# Fitting a minibinder to the chaperone ShcV

On ShcV, a type III secretion chaperone from Pseudomonadota, the binder covers an aromatic-rich loop region, a strand bearing an exposed arginine, and one face of a long helix. Binding changes and structures described here come from computation, and none has been measured.

Target sequence: MRAHELTRQLLREYSRHTSKPSVELNEQGAAVVTVDPDVTITLYLGEQADSLLFLADIIALTPSPRDDAMIRALLMHSFPGYRTRGGALLINEASNSLVFSYERKLNELTPVTLENVIGNLSQVVLYFRRKATELRLG

Starting binder: NLDFYEPEDLGVDPKKLIEEVEKNKDKIEVSSDEDLSFDLRRIPRLPGQKVYAYKLPDGRKLRFVVFNGELIVLAVEN

Backbone model:
Amino acid sequence: MRAHELTRQLLREYSRHTSKPSVELNEQGAAVVTVDPDVTITLYLGEQADSLLFLADIIALTPSPRDDAMIRALLMHSFPGYRTRGGALLINEASNSLVFSYERKLNELTPVTLENVIGNLSQVVLYFRRKATELRLG
Amino acid sequence: NLDFYEPEDLGVDPKKLIEEVEKNKDKIEVSSDEDLSFDLRRIPRLPGQKVYAYKLPDGRKLRFVVFNGELIVLAVEN
Repeated sequence: MRAHELTRQLLREYSRHTSKPSVELNEQGAAVVTVDPDVTITLYLGEQADSLLFLADIIALTPSPRDDAMIRALLMHSFPGYRTRGGALLINEASNSLVFSYERKLNELTPVTLENVIGNLSQVVLYFRRKATELRLG
Repeated sequence: NLDFYEPEDLGVDPKKLIEEVEKNKDKIEVSSDEDLSFDLRRIPRLPGQKVYAYKLPDGRKLRFVVFNGELIVLAVEN
């Protein structure tokens, strides 16, 4: 209850601060923020209710040697974690997509730092989308 | 902010800047932990990895690492 309340309050202040439509947690503990017309970040309140998980799609995958090589190259490019800024590139098997994942403790977030995190994450996502497309085509 | 740039987007020649790091030039500073933003400190670093600072011509500060012969931009700060 208190973590949900804190998260709702944080998201209301974020929405006001950025002049965005109200961003709210649904009954499943998820909220959706669109930063760039093309970047949608889904925020989840973690099961232990002490952190937010930020998820964003990079690219849909196909079962092909080209996409296998792309994934390998992206993993090599991300070592040892500097370019991912401490987040992770993951495959969501249910959607068969490459996803960027980042976690932040609730007690580290204010409306200002949340805005900064979302902005920073959108830039990481755009970078990896561009890199993935280049590797797929090239 | 953890803006994501390639060095060339900032007008930086990565080979030249790496050389300046190796030669310990005056414009290259080693960041202490107190100098790093909270977001930068959260990026896990291998043992011995230094974070460098360099003043761009426009007055902004570039925070970067050198890893496996590559320059990796971590942030551009005011």

The 78-residue binder lays its N-terminal loop along the target's helix, sets its second helix against the target's Arg104, and surrounds the target's Tyr82 with a loop and two strands. Mutations are always in the binder, and every residue numbered 79 or above is the target's. Each variant is built on the working design, the best so far, and compared with it.

## The N-terminal loop and its partner sites

The first variant puts tyrosine in place of Leu2, which rests against the target's Asn120 and forms a backbone hydrogen bond with it, and tryptophan in place of Val65, a strand residue touching Tyr82. The model's output is severely impaired binding. No reliable pose emerges. Both side chains grow, so crowding is plausible at either site.

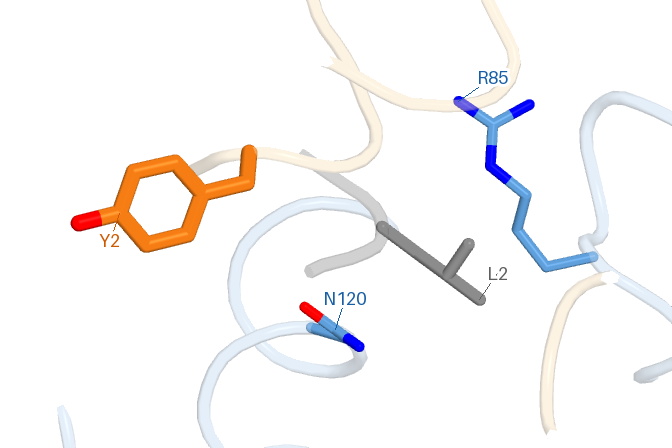
Tyrosine in place of Leu2, overlaid on the earlier pose near Arg85 and Asn120, with the old side chain gray, the new one orange and target residues blue. Throughout, dashed lines are the polar contacts of just the one model drawn; some don't hold up in repeat predictions, and the text doesn't count them.

Next come leucine in place of Phe4, which lies against Arg83, Arg85, Gln123 and Tyr127, and valine in place of Ile72, a strand residue touching Tyr82 and Arg83. Predicted binding stays about where it was. Leu4 keeps most of those neighbors, trading Gln123 for Val124, while Val72 reaches only Arg83. Position 4 apparently does not need a ring.

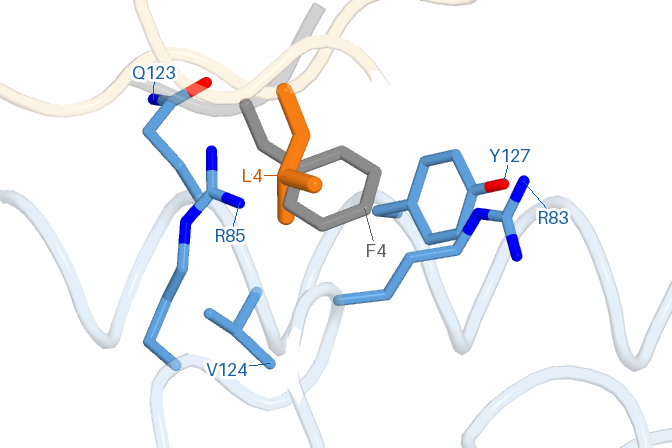
Leucine in place of Phe4, among Arg83, Arg85, Gln123, Val124 and Tyr127.

Another variant tries glutamine in place of Phe4, at the same site, and glutamate in place of Asp9, a loop residue with no lasting target contact. Computed binding strength is higher than for the working design, and both mutations are carried forward. Gln4 leans on Gln123, and Glu9 stays free. An amide may suit these largely polar surroundings, though the sparse contacts do not explain the gain.

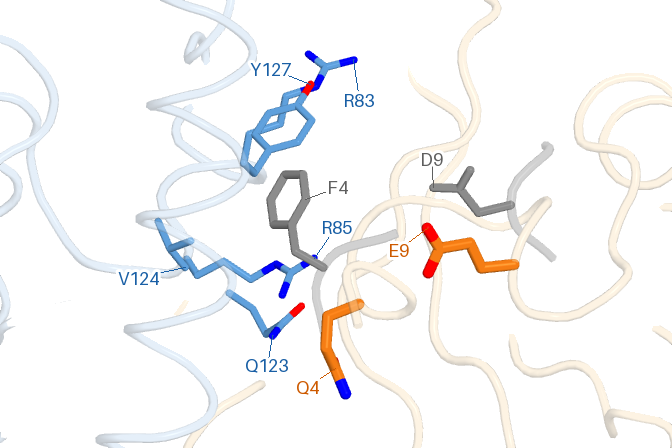
Glutamine in place of Phe4 and glutamate in place of Asp9, shown with Arg83, Arg85, Gln123 and Tyr127.

Leu2 now only grazes Gln123, while Phe38, in the second helix, rests against Glu108. Phenylalanine in place of Leu2 with lysine in place of Phe38 is predicted to be unfavorable to binding. Phe2 meets Arg85 and Asn120, with a backbone hydrogen bond to the latter, but Lys38 finds no stable partner. Losing the ring at 38 may outweigh the new contacts.

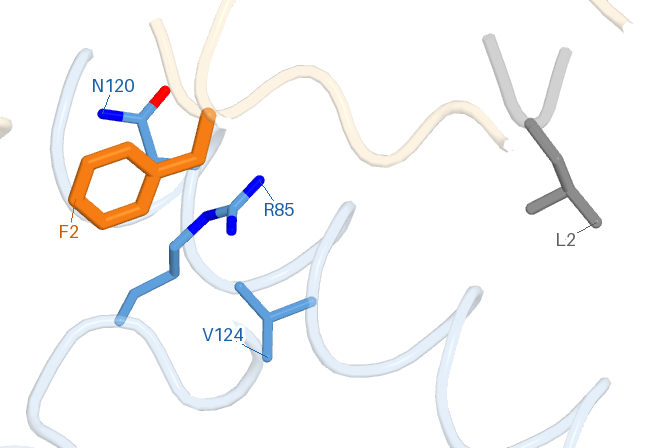
Phenylalanine in place of Leu2 near Arg85, Asn120 and Val124, with the old binder overlaid on the new pose.

## Around the target's Tyr82 and Arg104

Lysine in place of Phe38 returns, now with aspartate in place of Phe67, whose ring extends from a strand to the target's Phe79, Pro80 and Tyr82. For this binder, modelled association is strongly disfavored. The model cannot place it with confidence. A carboxylate would be costly to bury against that nonpolar patch, which probably adds to any penalty from Lys38.

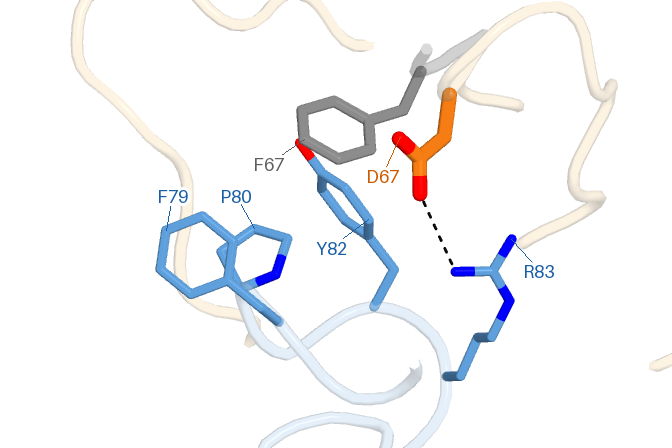
Aspartate in place of Phe67, beside Phe79, Pro80, Tyr82 and Arg83.

Binder Arg42 forms a salt bridge with Glu108 and a hydrogen bond to the Glu103 backbone, but also lies against the like-charged Arg104. Threonine in place of Arg42 comes with phenylalanine in place of Tyr5, which has no regular target contact. Relative to the working design, the pair leaves predicted association essentially unaltered. Thr42 just brushes Tyr102 and Arg104, and Phe5 stays unengaged. Relief from charge repulsion may offset the lost bonds.

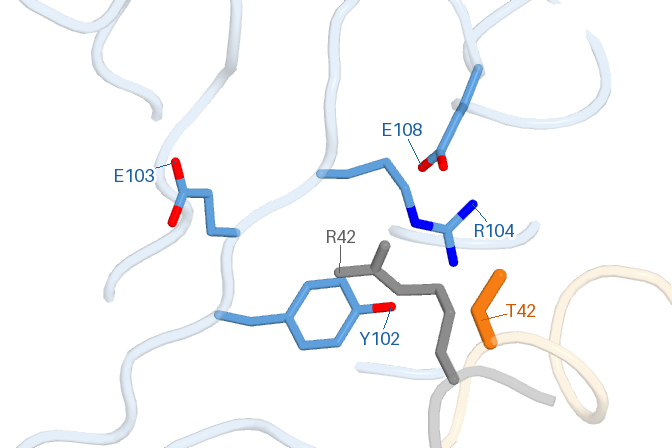
Threonine in place of Arg42, with Tyr102, Glu103, Arg104 and Glu108.

The next variant has threonine in place of Ile43, a loop residue touching Tyr82 and Arg85, and aspartate in place of Glu70, which pairs with Arg83 from the third strand. The model reports greatly impaired binding. Thr43 keeps only Arg85, and Asp70 loses the salt bridge, although Glu9 gains one with Arg130. The shorter acid probably cannot reach, and threonine offers Tyr82 less nonpolar surface.

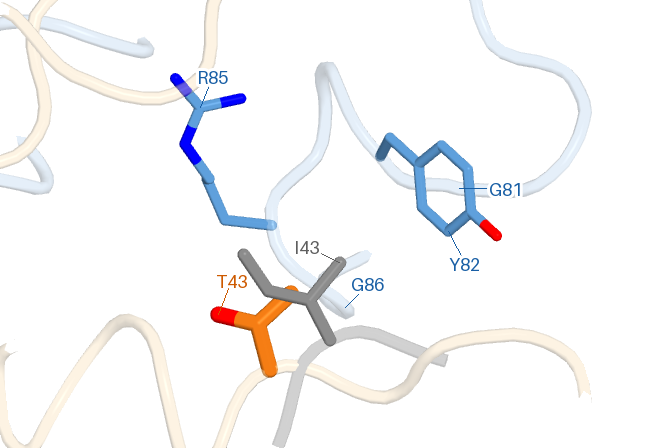
Threonine in place of Ile43, near Gly81, Tyr82, Arg85 and Gly86.

Two strand residues bordering Tyr82 then change together: tyrosine in place of Val65, and glutamine in place of Ile72, which also touches Arg83. Predicted binding goes down sharply, with no dependable pose. As with tryptophan, a ring may be too bulky at 65, and glutamine brings polarity to a nonpolar contact.

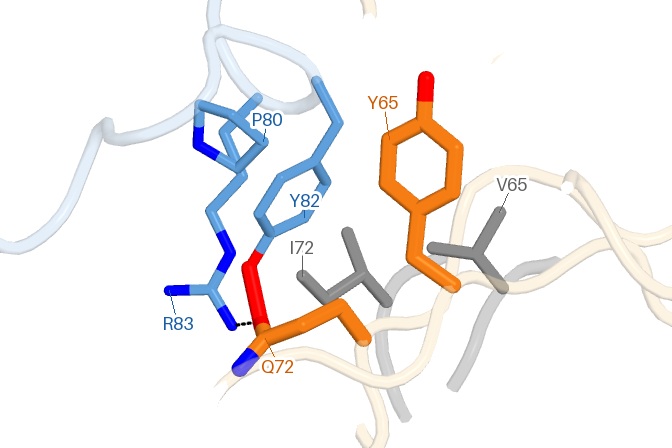
Glutamine in place of Ile72 and tyrosine in place of Val65, with Pro80, Tyr82 and Arg83.

Binder Asp39 forms a salt bridge with Arg104, while Leu74, on the third strand, skims Tyr82 and Arg85. With tyrosine in place of Asp39 and aspartate in place of Leu74, computed binding strength is far lower. The binder shifts: Tyr39 only grazes Arg85, Asp74 makes a backbone hydrogen bond to that arginine, and Ile43 and Gln4 lose contacts. The missing salt bridge may have helped hold the pose.

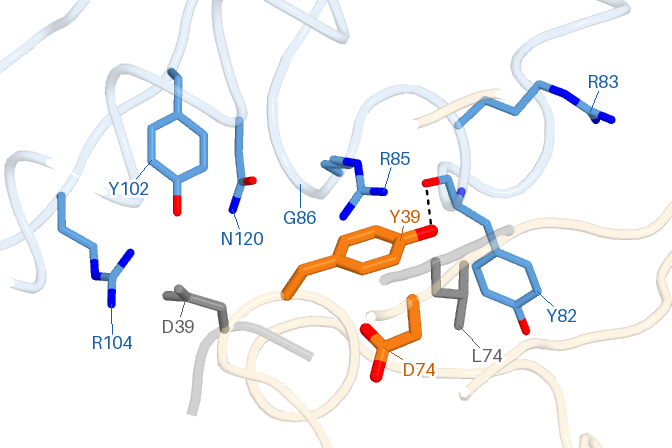
Tyrosine in place of Asp39 and aspartate in place of Leu74, with Tyr82, Arg85, Tyr102 and Arg104.

## The polar edges of the interface

Neither Asn1 nor Tyr5 of the binder holds onto the target. Aspartate in place of Asn1 with phenylalanine in place of Tyr5 is modelled as unfavorable to binding. Asp1 brushes Gln123, and Phe5 settles against Arg85, Gln123, Val124 and Tyr127, while Gln4 loses its contact. Phe5 was tolerated alongside Thr42, so Asp1 or the combination may be responsible. Added contacts need not improve a design.

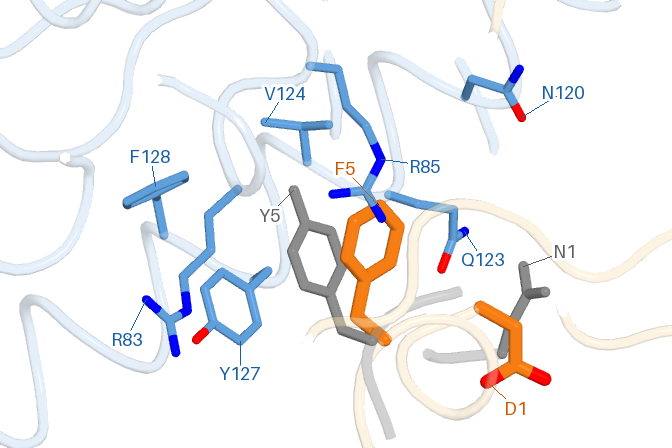
Phenylalanine in place of Tyr5 and aspartate in place of Asn1, with Arg85, Gln123, Val124 and Tyr127.

Lysine in place of Glu6, a loop residue currently without a partner, is paired with alanine in place of Asp39, the partner of Arg104. Predicted association is heavily disfavored relative to the working design. Lys6 stays unengaged, Ala39 hardly reaches Arg104, and Gln4 leaves Gln123. The lost salt bridge is a likely cause, and removing two acids probably suits this arginine-rich surface poorly.

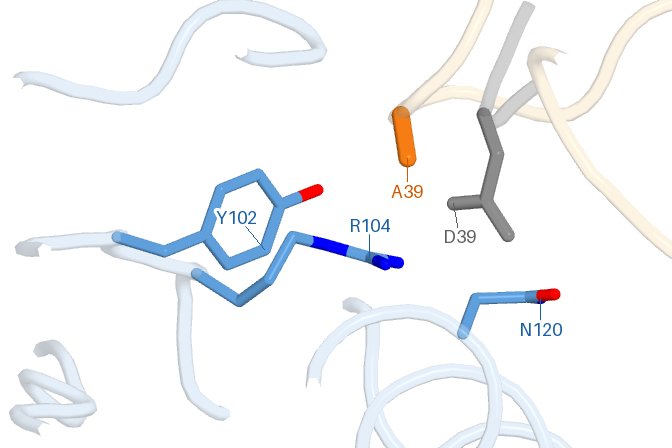
Alanine in place of Asp39, with Tyr102, Arg104 and Asn120.

Isoleucine in place of the unpartnered Glu6 accompanies serine in place of Gln49, a loop residue that lies against Tyr82 and hydrogen-bonds to it. Together they greatly weaken the modelled association. Ile6 makes only glancing contact with Arg130, and Gln4 again leaves Gln123. Ser49 loses the hydrogen bond, probably because it is too short.

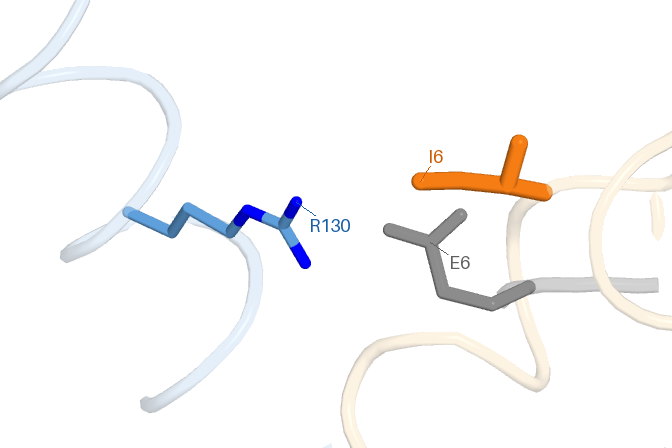
Isoleucine in place of Glu6, near Arg130.

## The second helix, strands and adjoining loops

Threonine in place of Arg42, the residue beside Arg104 and Glu108, now joins lysine in place of Phe67, the ring against Phe79, Pro80 and Tyr82. The model indicates severely impaired binding and finds no trustworthy pose. Because Thr42 was tolerated earlier, Lys67 is the likelier cause. This patch appears to reject either charge.

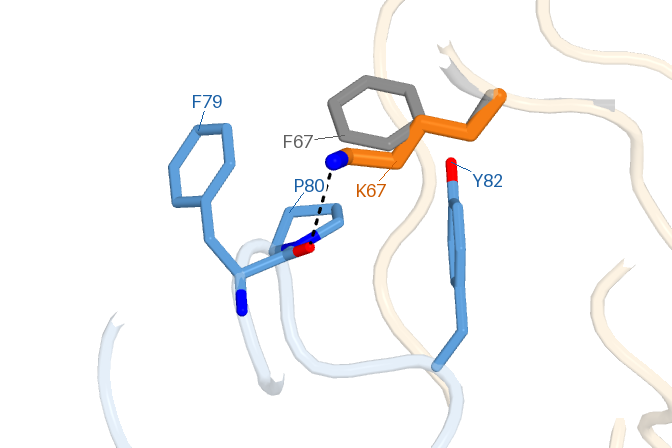
Lysine in place of Phe67, beside Phe79, Pro80 and Tyr82.

Both binder residues that meet Arg104 change next: glutamate in place of Asp39, its salt-bridge partner, and tyrosine in place of Arg42, which also pairs with Glu108. Predicted binding goes up, and both mutations enter the working design. Glu39 preserves the salt bridge, while Tyr42 lies against Arg104 and Glu108 and hydrogen-bonds to the latter. Tyrosine plausibly removes the repulsion, as threonine would, while keeping close contact, though its share of the gain cannot be separated from that of Glu39.

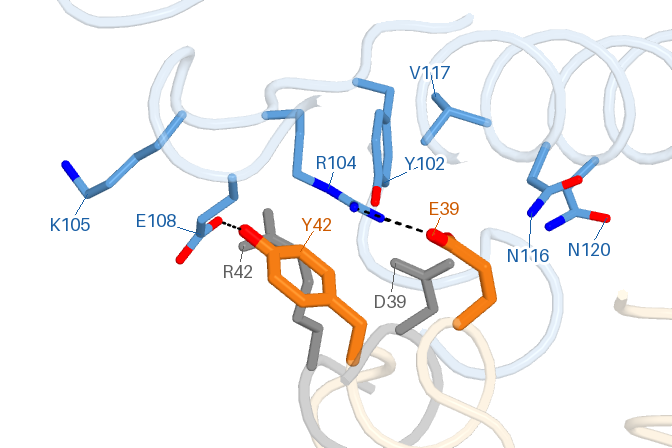
Tyrosine in place of Arg42 and glutamate in place of Asp39, with Tyr102, Arg104, Lys105 and Glu108.

The following variant carries leucine in place of Pro44, a loop residue touching Gly86, and valine in place of Phe67, at the nonpolar patch. Its computed binding strength is far below that of the working design. Val67 keeps the same neighbors and Leu44 moves to Tyr82, but Val73 loses its backbone hydrogen bond to Arg85 and Tyr42 its packing against Glu108. Valine may cover the patch too thinly, or the loop may need proline's rigidity.

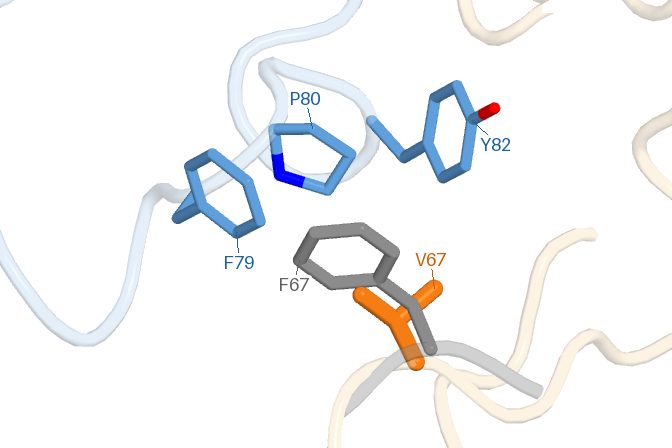
Valine in place of Phe67, beside Phe79, Pro80 and Tyr82.

Proline in place of Glu39, the partner of Arg104, comes with isoleucine in place of Val73, a strand residue with a backbone hydrogen bond to Arg85. The pair is predicted to be highly unfavorable to binding. Ile73 keeps that bond, but the pose moves: Pro39 meets Asn120, Phe38 reaches Arg104, Thr113 and Val117, and Leu2 lets go of Arg85 and Asn120. Proline removes the charge and may also distort the helix.

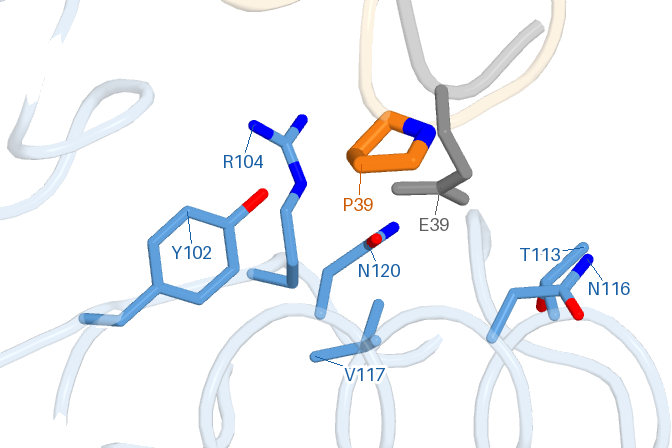
Proline in place of Glu39, with Arg104, Thr113, Val117 and Asn120.

In the current working design, Glu6 lies against Tyr127, hydrogen-bonds to it and forms a salt bridge with Lys131. For the binder carrying phenylalanine in place of Glu6 and valine in place of Ile72, the neighbor of Tyr82 and Arg83, modelled association is strongly disfavored. Phe6 touches Tyr127 and Arg130 without those polar bonds, Val72 loses Tyr82, and Leu2 relocates along the target's helix. Val72 was tolerated earlier, which points toward the loss of Glu6.

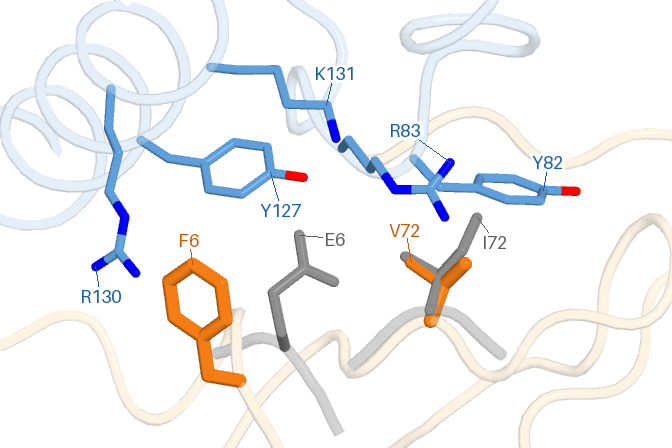
Phenylalanine in place of Glu6 and valine in place of Ile72, with Tyr82, Arg83, Tyr127, Arg130 and Lys131.

## The whole interface

The best design overall carries Gln4, Glu9, Glu39 and Tyr42. It is predicted to bind far better than the starting binder, with a confidently modelled interface. In this complex Gln4 hydrogen-bonds to Arg85 and the Arg83 backbone, and lies against Gln123, Val124 and Tyr127.

Final binder: NLDQYEPEELGVDPKKLIEEVEKNKDKIEVSSDEDLSFELRYIPRLPGQKVYAYKLPDGRKLRFVVFNGELIVLAVEN

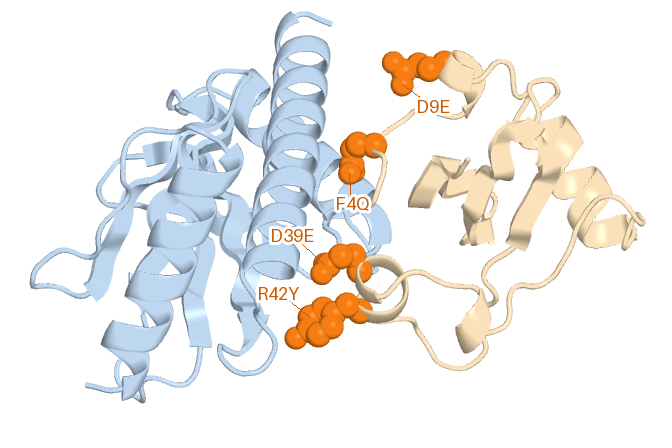
The final complex, with the target pale blue, the binder pale orange and the side chains that differ from the start as orange spheres.

Because the mutations came in pairs, preferences at single positions are inferences. Around the target's Tyr82, the predictions favor a close-fitting nonpolar cradle of Ile43, Val65, Ile72 and Phe67, which also covers Phe79 and Pro80. Gln49 supplies a hydrogen bond there, and Pro44 sits against Gly86.

Around that cradle, they favor acids facing the target's basic residues: aspartate or glutamate at binder position 39 for Arg104, glutamate at 70 for Arg83, and glutamate at 6 for Lys131 and Tyr127. Glutamine at 4 and tyrosine at 42 fit the polar sites at Arg85 and Glu108. The predictions argue against charge at 67, large rings at 65, shorter side chains at 49 and 70, and giving up the acid at 6 or 39.